# Nanobody mutations against an XRE family regulator

The nanobody covers a surface of helices and adjoining loops on an XRE family transcriptional regulator from Eubacteriales, where nonpolar side chains lie among asparagines and exposed backbone groups.

Target sequence: MITIKANLLKGKRALNGLTQKNIAEMIGVSEKTYNHKEAGKIKFKVDEIILLSSVFNLNISEINKIFFNNKLPNV

Starting nanobody: EVQLVESGGGLVQPGGSLTLSCAASGFTLSDFRVAWYRQAPGKKRELVAYINTNSLAQYMKSVKGRFTISRDNAKNSVYLQMNSLRAEDTAVYYCAARDAGVLFDYWGQGTLVTVSS

Predicted starting complex, target first:
Amino acid sequence: MITIKANLLKGKRALNGLTQKNIAEMIGVSEKTYNHKEAGKIKFKVDEIILLSSVFNLNISEINKIFFNNKLPNV
Amino acid sequence: EVQLVESGGGLVQPGGSLTLSCAASGFTLSDFRVAWYRQAPGKKRELVAYINTNSLAQYMKSVKGRFTISRDNAKNSVYLQMNSLRAEDTAVYYCAARDAGVLFDYWGQGTLVTVSS
């Protein structure tokens, strides 16, 4: 089962005014590869999650929801 | 009145440098994500550089290593330092500010950068 919230991630990118090509260049992958990651077909690397979280100004709750299906433990 | 105003454009030789400024009035720019875009004649507008509200910067491949985006909240401004300029950098440069919670952008009028011998 692909666990990322693909529609929420797409929404965050759109709210920031960024295209898939823009993000692909930021994280150093092809636009096709980013498209597959955003659709949940390929997993994001941890470094990519950290970078996207910064680019979209995500707080920890949003990171957990989008990338981890709310499965990160509370502290 | 709410405005973004770009400045610092001009004519420069290849290999030269320019600093573009994007100054906000009527709102607090530190609450906004800021991006520089450029549009060359006959081409689509493209993203150049992006800075979030925490001053983390990202660059498109064509400018990475040559351009630096920075934020000065005390001056309510964002800057684009452009080094090692090339002919393909010739364009009108726009800054845009997007609020995290709304779909509205504020845009400047643009400043022309010409890189020519």
């Amino acid at each position: 089962m692909i666990t990322i919230k693909a529609n929420l991630l797409k929404g965050k990118r759109a709210l920031n005014g960024l295209t898939q090509k823009n993000i692909a260049e930021m994280i150093g992958v092809s636009e096709k590869t980013y498209n597959h990651k955003e659709a949940g077909k390929i997993k994001f690397k941890v470094d990519e999650i950290i970078l996207l979280s910064s680019v979209f100004n995500l707080n920890i709750s949003e990171i957990n929801k989008i990338f981890f299906n709310n499965k990160l433990p509370n502290v | 009145e709410v405005q973004l105003v770009e400045s610092g454009g001009g004519l420069v030789q290849p290999g030269g440098s320019l600093t573009l400024s994007c100054a906000a009035s009527g709102f607090t720019l530190s609450d906004f994500r800021v991006a520089w875009y450029r549009q060359a004649p006959g081409k689509k507008r493209e993203l150049v550089a992006y800075i979030n509200t925490n001053s983390l910067a990202q660059y498109m491949k064509s400018v990475k290593g040559r351009f630096t985006i920075s934020r000065d909240n005390a001056k309510n401004s964002v800057y684009l330092q452009m080094n090692s300029l090339r002919a393909e950098d010739t364009a009108v440069y726009y800054c845009a500010a997007r609020d995290a919670g709304v779909l509205f952008d504020y845009w400047g009028q643009g400043t022309l950068v010409t890189v020519s011998s």

The structures and all effects on binding are a computational model's estimates, presumably reasonable but never measured. Numbering is sequential along each chain and follows no antibody scheme. Every mutation is in the binder, and each mutant is compared with the reference, the best design so far.

## Q58P

Problem: Is predicted binding enhanced by Q58P in CDR2?

Solution: No, it is essentially unaltered, and the reference stays. Gln58 rests against target Met26 and Val55. The proline mutant cannot be placed reliably on the target, so contacts cannot explain the tie.

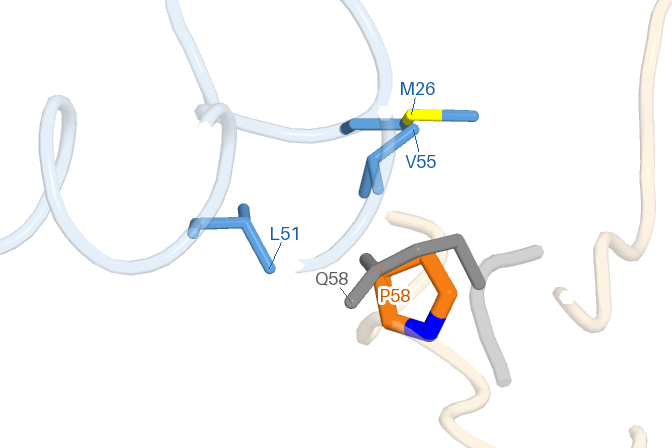
Q58P, with the old side chain in gray, the new in orange, and target Met26, Leu51 and Val55 in blue. Each close-up shows one of several predicted models, with close polar atoms joined by dashes; a bond that most other predictions lack is treated as absent in the text.

## G101R/V102G

Problem: How should G101R/V102G in CDR3 rank in predicted binding?

Solution: Above the reference, which it replaces. Neither old residue has a steady target contact, while both new ones graze target Leu15. Such light contact hardly explains the gain, and neither mutation can be credited alone.

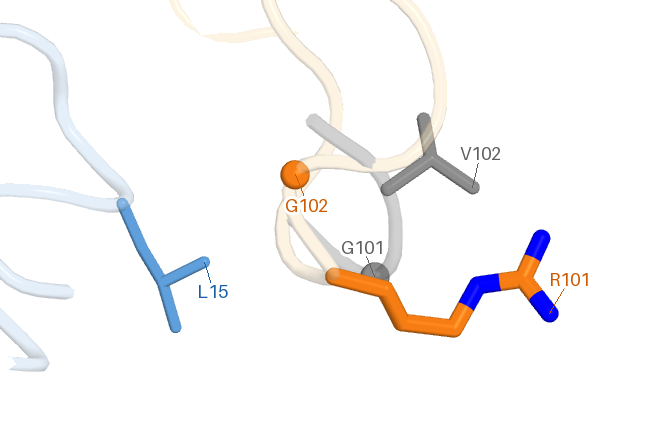
G101R/V102G with target Leu15.

## L56I

Problem: Explain whether L56I in CDR2 gains or loses affinity.

Solution: Neither; predicted affinity is conserved, and Leu56 stays. Leucine lies against target Ser54, which its isomer only brushes, suggesting that close packing here matters little.

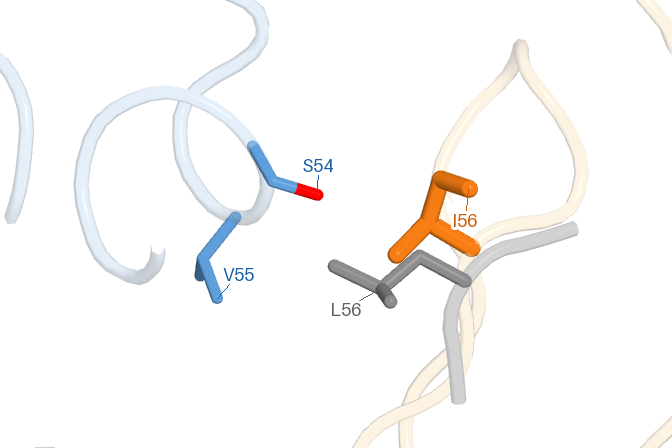
L56I with target Ser54 and Val55.

## Q58A/R98K

Problem: Assume Q58A/R98K is introduced, in CDR2 and CDR3. Is binding predicted to drop?

Solution: Yes, it is predicted to drop, and neither mutation is kept. In this reference Gln58 meets target Met26 and Leu51, but alanine reaches only Met26. Arg98 lies against target Asn16 and Gly17, but lysine keeps only Gly17. Either shortening could be responsible.

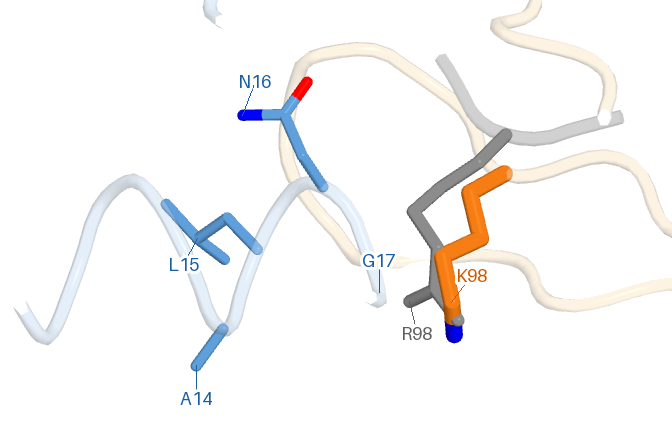
R98K with target Leu15, Asn16 and Gly17.

## N52Q/R98Y

Problem: Is binding enhanced by N52Q/R98Y, in CDR2 and CDR3?

Solution: No, predicted binding is greatly diminished, and the reference stands. Asn52 hydrogen-bonds to the backbone of target Ser54, and Arg98 covers target Asn16 and Gly17. A longer amide or a rigid ring may fit poorly, but the mutant yields no trustworthy structure to check.

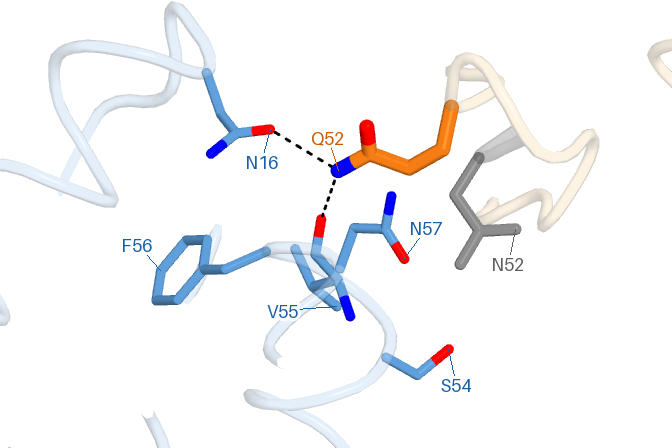
N52Q with target Asn16, Ser54 and Asn57.

## R33N

Problem: Where should R33N in CDR1 rank in predicted binding?

Solution: Above the reference, and it is carried forward. Arg33 lies against target Asn16 and hydrogen-bonds to it. Asn33 bonds to both Asn16 and target Asn57, and binder Ala100 also gains contact with Asn57. A short amide, able to donate and accept hydrogen bonds, seems well suited to bridging these asparagines.

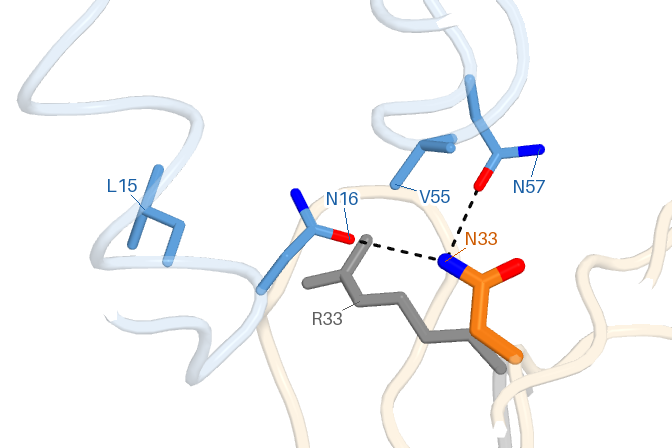
R33N with target Asn16 and Asn57.

## D99S

Problem: Does D99S in CDR3 gain or lose affinity?

Solution: Neither; computed affinity is conserved, and Asp99 stays. Neither side chain contacts the target steadily, consistent with the charge here mattering little.

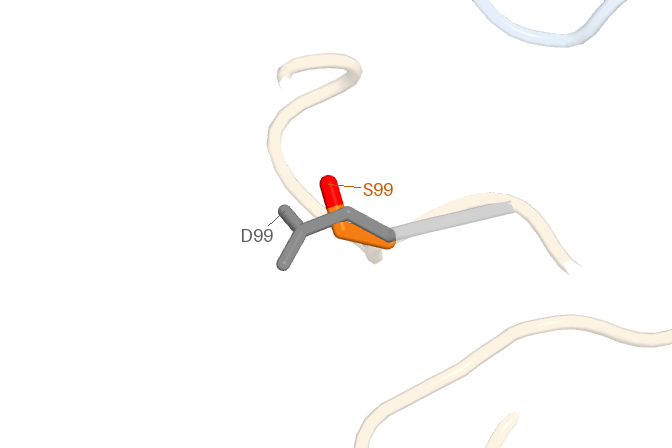
D99S, with no target residue close enough to draw.

## N33H

Problem: Suppose N33H is introduced in CDR1. Is binding predicted to drop?

Solution: Yes, a drop is predicted, so Asn33 stays. Histidine preserves the hydrogen bond to target Asn16 but merely leans on target Asn57, where asparagine forms a bond. The ring probably lacks the geometry to bond to both.

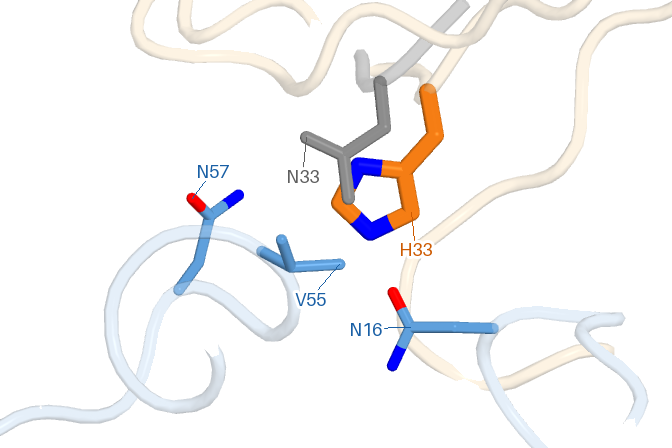
N33H with target Asn16, Val55 and Asn57.

## Q58L/G102F

Problem: Does Q58L/G102F, in CDR2 and CDR3, enhance binding?

Solution: No, modelled binding is diminished, and the pair is set aside. Leu58 keeps target Met26 but trades Leu51 for Val55, while Phe102 loses glycine's faint touch on target Leu15.

Elsewhere, hydrogen bonds from binder Asn33 to target Asn57 and from binder Tyr37 to the target Gly17 backbone disappear, as does packing of binder Tyr50 against target Met26. Binder Asn54 gains a bond to Asn57, and binder Leu56 and Ala100 meet target Val55 and Leu15, respectively. The interface appears to shift unfavorably, though neither mutation can be singled out.

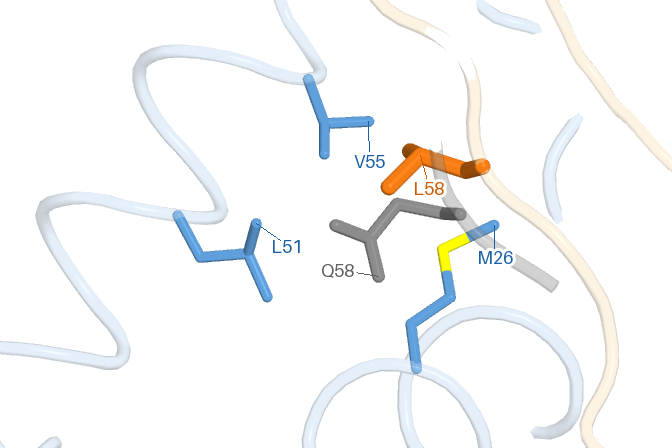
Q58L with target Met26, Leu51 and Val55.

## D105E

Problem: How should D105E in CDR3 rank in predicted binding?

Solution: Above the reference, and it becomes the new one. Glutamate extends the same negative charge by a methylene group. Neither residue has a steady target contact, so contacts leave the gain unexplained.

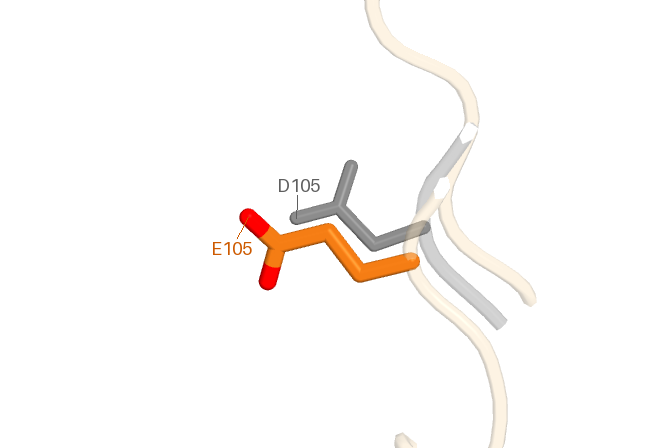
D105E, with no target residue near enough to show.

## N33A

Problem: Explain whether N33A in CDR1 gains or loses affinity.

Solution: It loses predicted affinity and is not kept. Alanine's methyl group only grazes target Asn16 and cannot replace the hydrogen bonds to Asn16 and Asn57, which supports a bridging role for the amide.

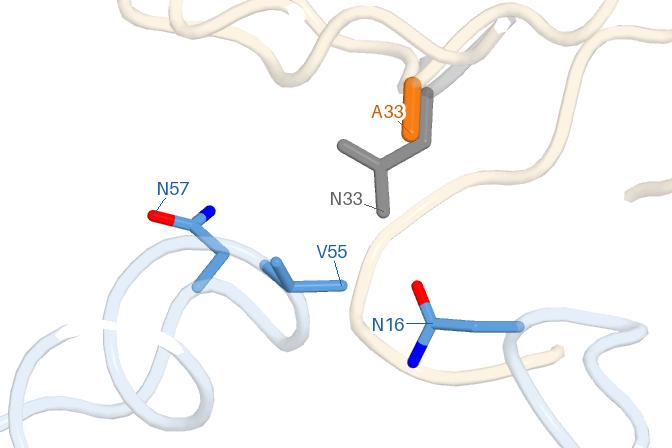
N33A with target Asn16, Val55 and Asn57.

## R98H

Problem: Assume R98H is introduced in CDR3. Is binding expected to drop?

Solution: Yes, it is expected to drop, and Arg98 remains. Histidine keeps contact with target Asn16 but loses Gly17, the reverse of lysine. Arginine's length and broad guanidinium group may be what lets it cover both.

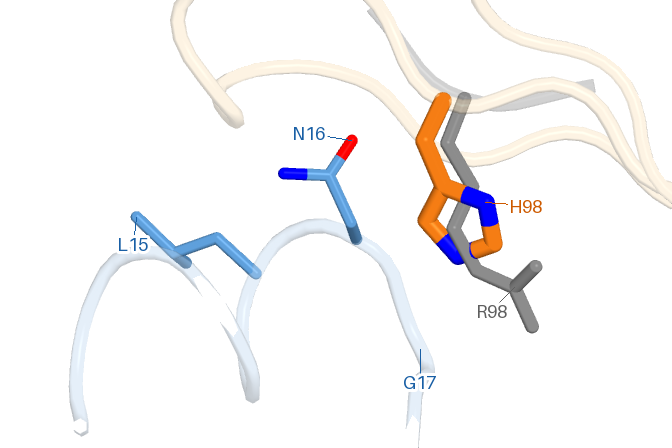
R98H with target Leu15, Asn16 and Gly17.

## N33D

Problem: Is binding enhanced by N33D in CDR1?

Solution: No, predicted binding is sharply diminished, and Asn33 stays. Aspartate retains the hydrogen bond to target Asn57 but loses the one to Asn16. Its shape nearly matches asparagine's, so the likely causes are the missing hydrogen-bond donor and the cost of placing a negative charge in the interface.

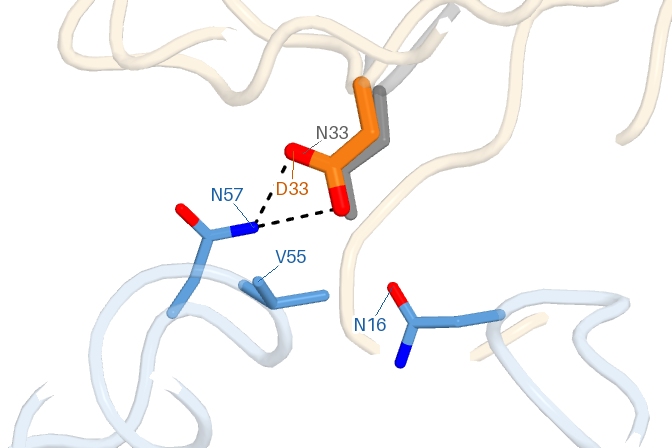
N33D with target Asn16, Val55 and Asn57.

## Y50A

Problem: Where should Y50A in CDR2 rank in predicted binding?

Solution: Far below the reference, which is retained. Tyr50 nestles against target Leu18, Met26 and Val55 and hydrogen-bonds to Asn16 and the Val55 backbone. No dependable arrangement emerges for the mutant, plausibly because alanine lacks both the ring that covers this nonpolar patch and the hydroxyl that bonds beside it.

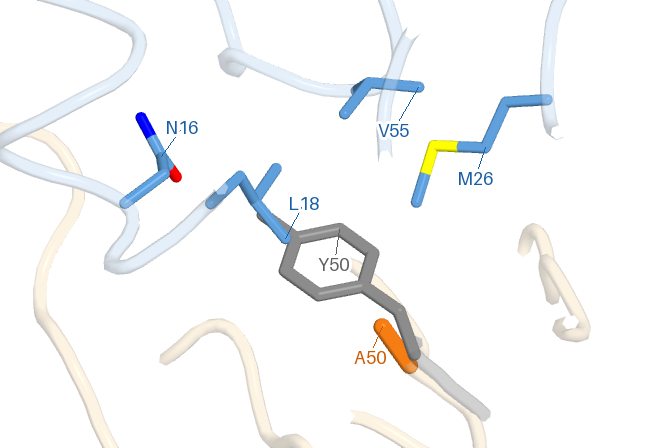
Y50A with target Asn16, Leu18, Met26 and Val55.

## N33H/N52L

Problem: Does N33H/N52L, in CDR1 and CDR2, gain or lose affinity?

Solution: It loses a great deal of predicted affinity and is discarded. In the reference, Asn33 bonds to target Asn16 and Asn57, and Asn52 to the target Ser54 backbone; the mutant's placement is uncertain. N33H alone costs less, suggesting an added penalty from leucine, whose side chain cannot hydrogen-bond.

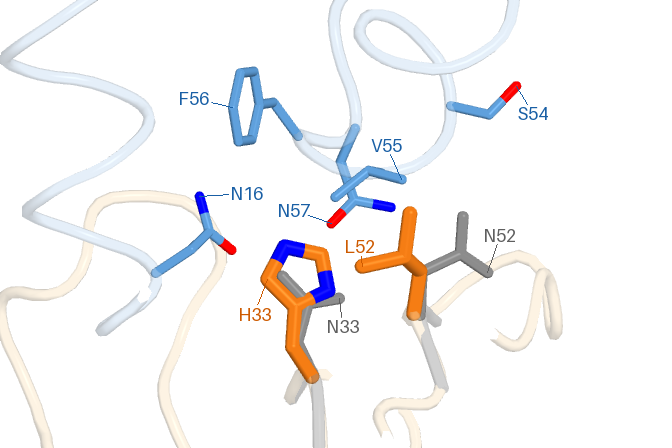
N33H/N52L laid onto the earlier design's pose, with target Asn16, Ser54 and Asn57.

## Q58A

Problem: Suppose Q58A alone is introduced in CDR2. Is binding predicted to drop?

Solution: Yes, it is predicted to drop, so Gln58 stays. Glutamine here reaches target Met26, Leu51 and Val55, and alanine only Met26. Binder Arg98 also loses target Asn16, although binder Asn54 gains a hydrogen bond to target Asn57. Lost packing may contribute, but the tie with proline cautions that reach is not the whole explanation.

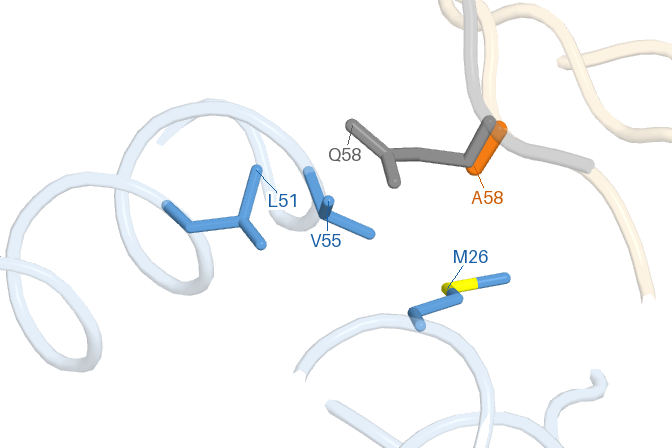
Q58A with target Met26, Leu51 and Val55.

## G102Y

Problem: Is binding enhanced by G102Y in CDR3?

Solution: Yes, predicted binding is enhanced, and the mutant becomes the reference. Glycine brushes target Leu15, whereas tyrosine has no steady target contact. Binder Ala100 and Leu103 settle against Leu15, while binder Tyr50 loses its hydrogen bond to target Asn16. The benefit may come indirectly through loop shape. The similar phenylalanine also accompanies Ala100 packing, but its own effect cannot be separated from that of Q58L.

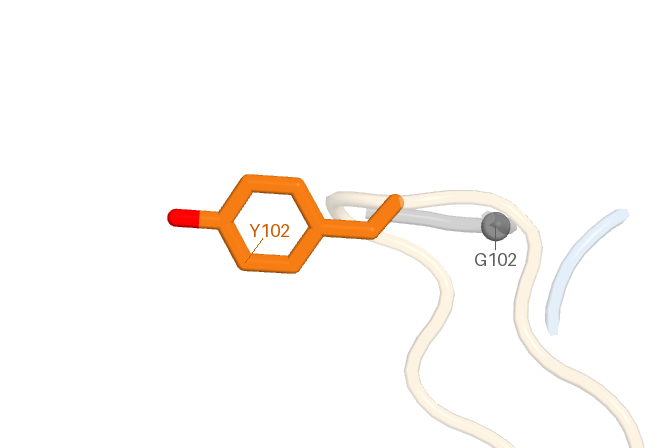
G102Y, with the old binder laid onto the new pose and no target residue close enough to draw.

## R33N/G101R/V102Y/D105E

The best design overall differs from the start by these mutations and ranks far above it in predicted binding, with a confidently modelled interface.

Final sequence: EVQLVESGGGLVQPGGSLTLSCAASGFTLSDFNVAWYRQAPGKKRELVAYINTNSLAQYMKSVKGRFTISRDNAKNSVYLQMNSLRAEDTAVYYCAARDARYLFEYWGQGTLVTVSS

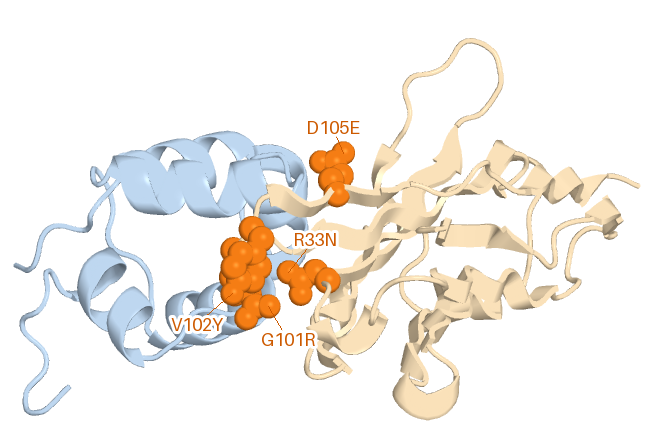
The whole final complex, with the target pale blue, the binder pale orange and side chains that differ from the start as orange spheres.

## What this target wants from a binder

The predictions favor a short, neutral amide at binder position 33, bridging target Asn16 and Asn57, and tyrosine at 50, covering target Leu18, Met26 and Val55. They also favor keeping Arg98 across target Asn16 and Gly17, and Gln58 against target Met26 and Leu51. Asn52, bonded to the target Ser54 backbone, looks worth keeping, though that evidence comes only from double mutants.

In CDR3, the predictions favor Tyr102 and Glu105, neither a steady contact, while nonpolar Ala100 and Leu103 cover target Leu15. Arg101 is carried along without a separate test. Binder Thr53 and framework residues Tyr37, Leu47, Met60 and Lys61 also contact the target, but their preferences are untested.

The predictions most strongly disfavor aspartate at 33, alanine at 50, and the pairs N52Q/R98Y and N33H/N52L. They also weigh against arginine, histidine or alanine at 33, alanine at 58 and histidine at 98.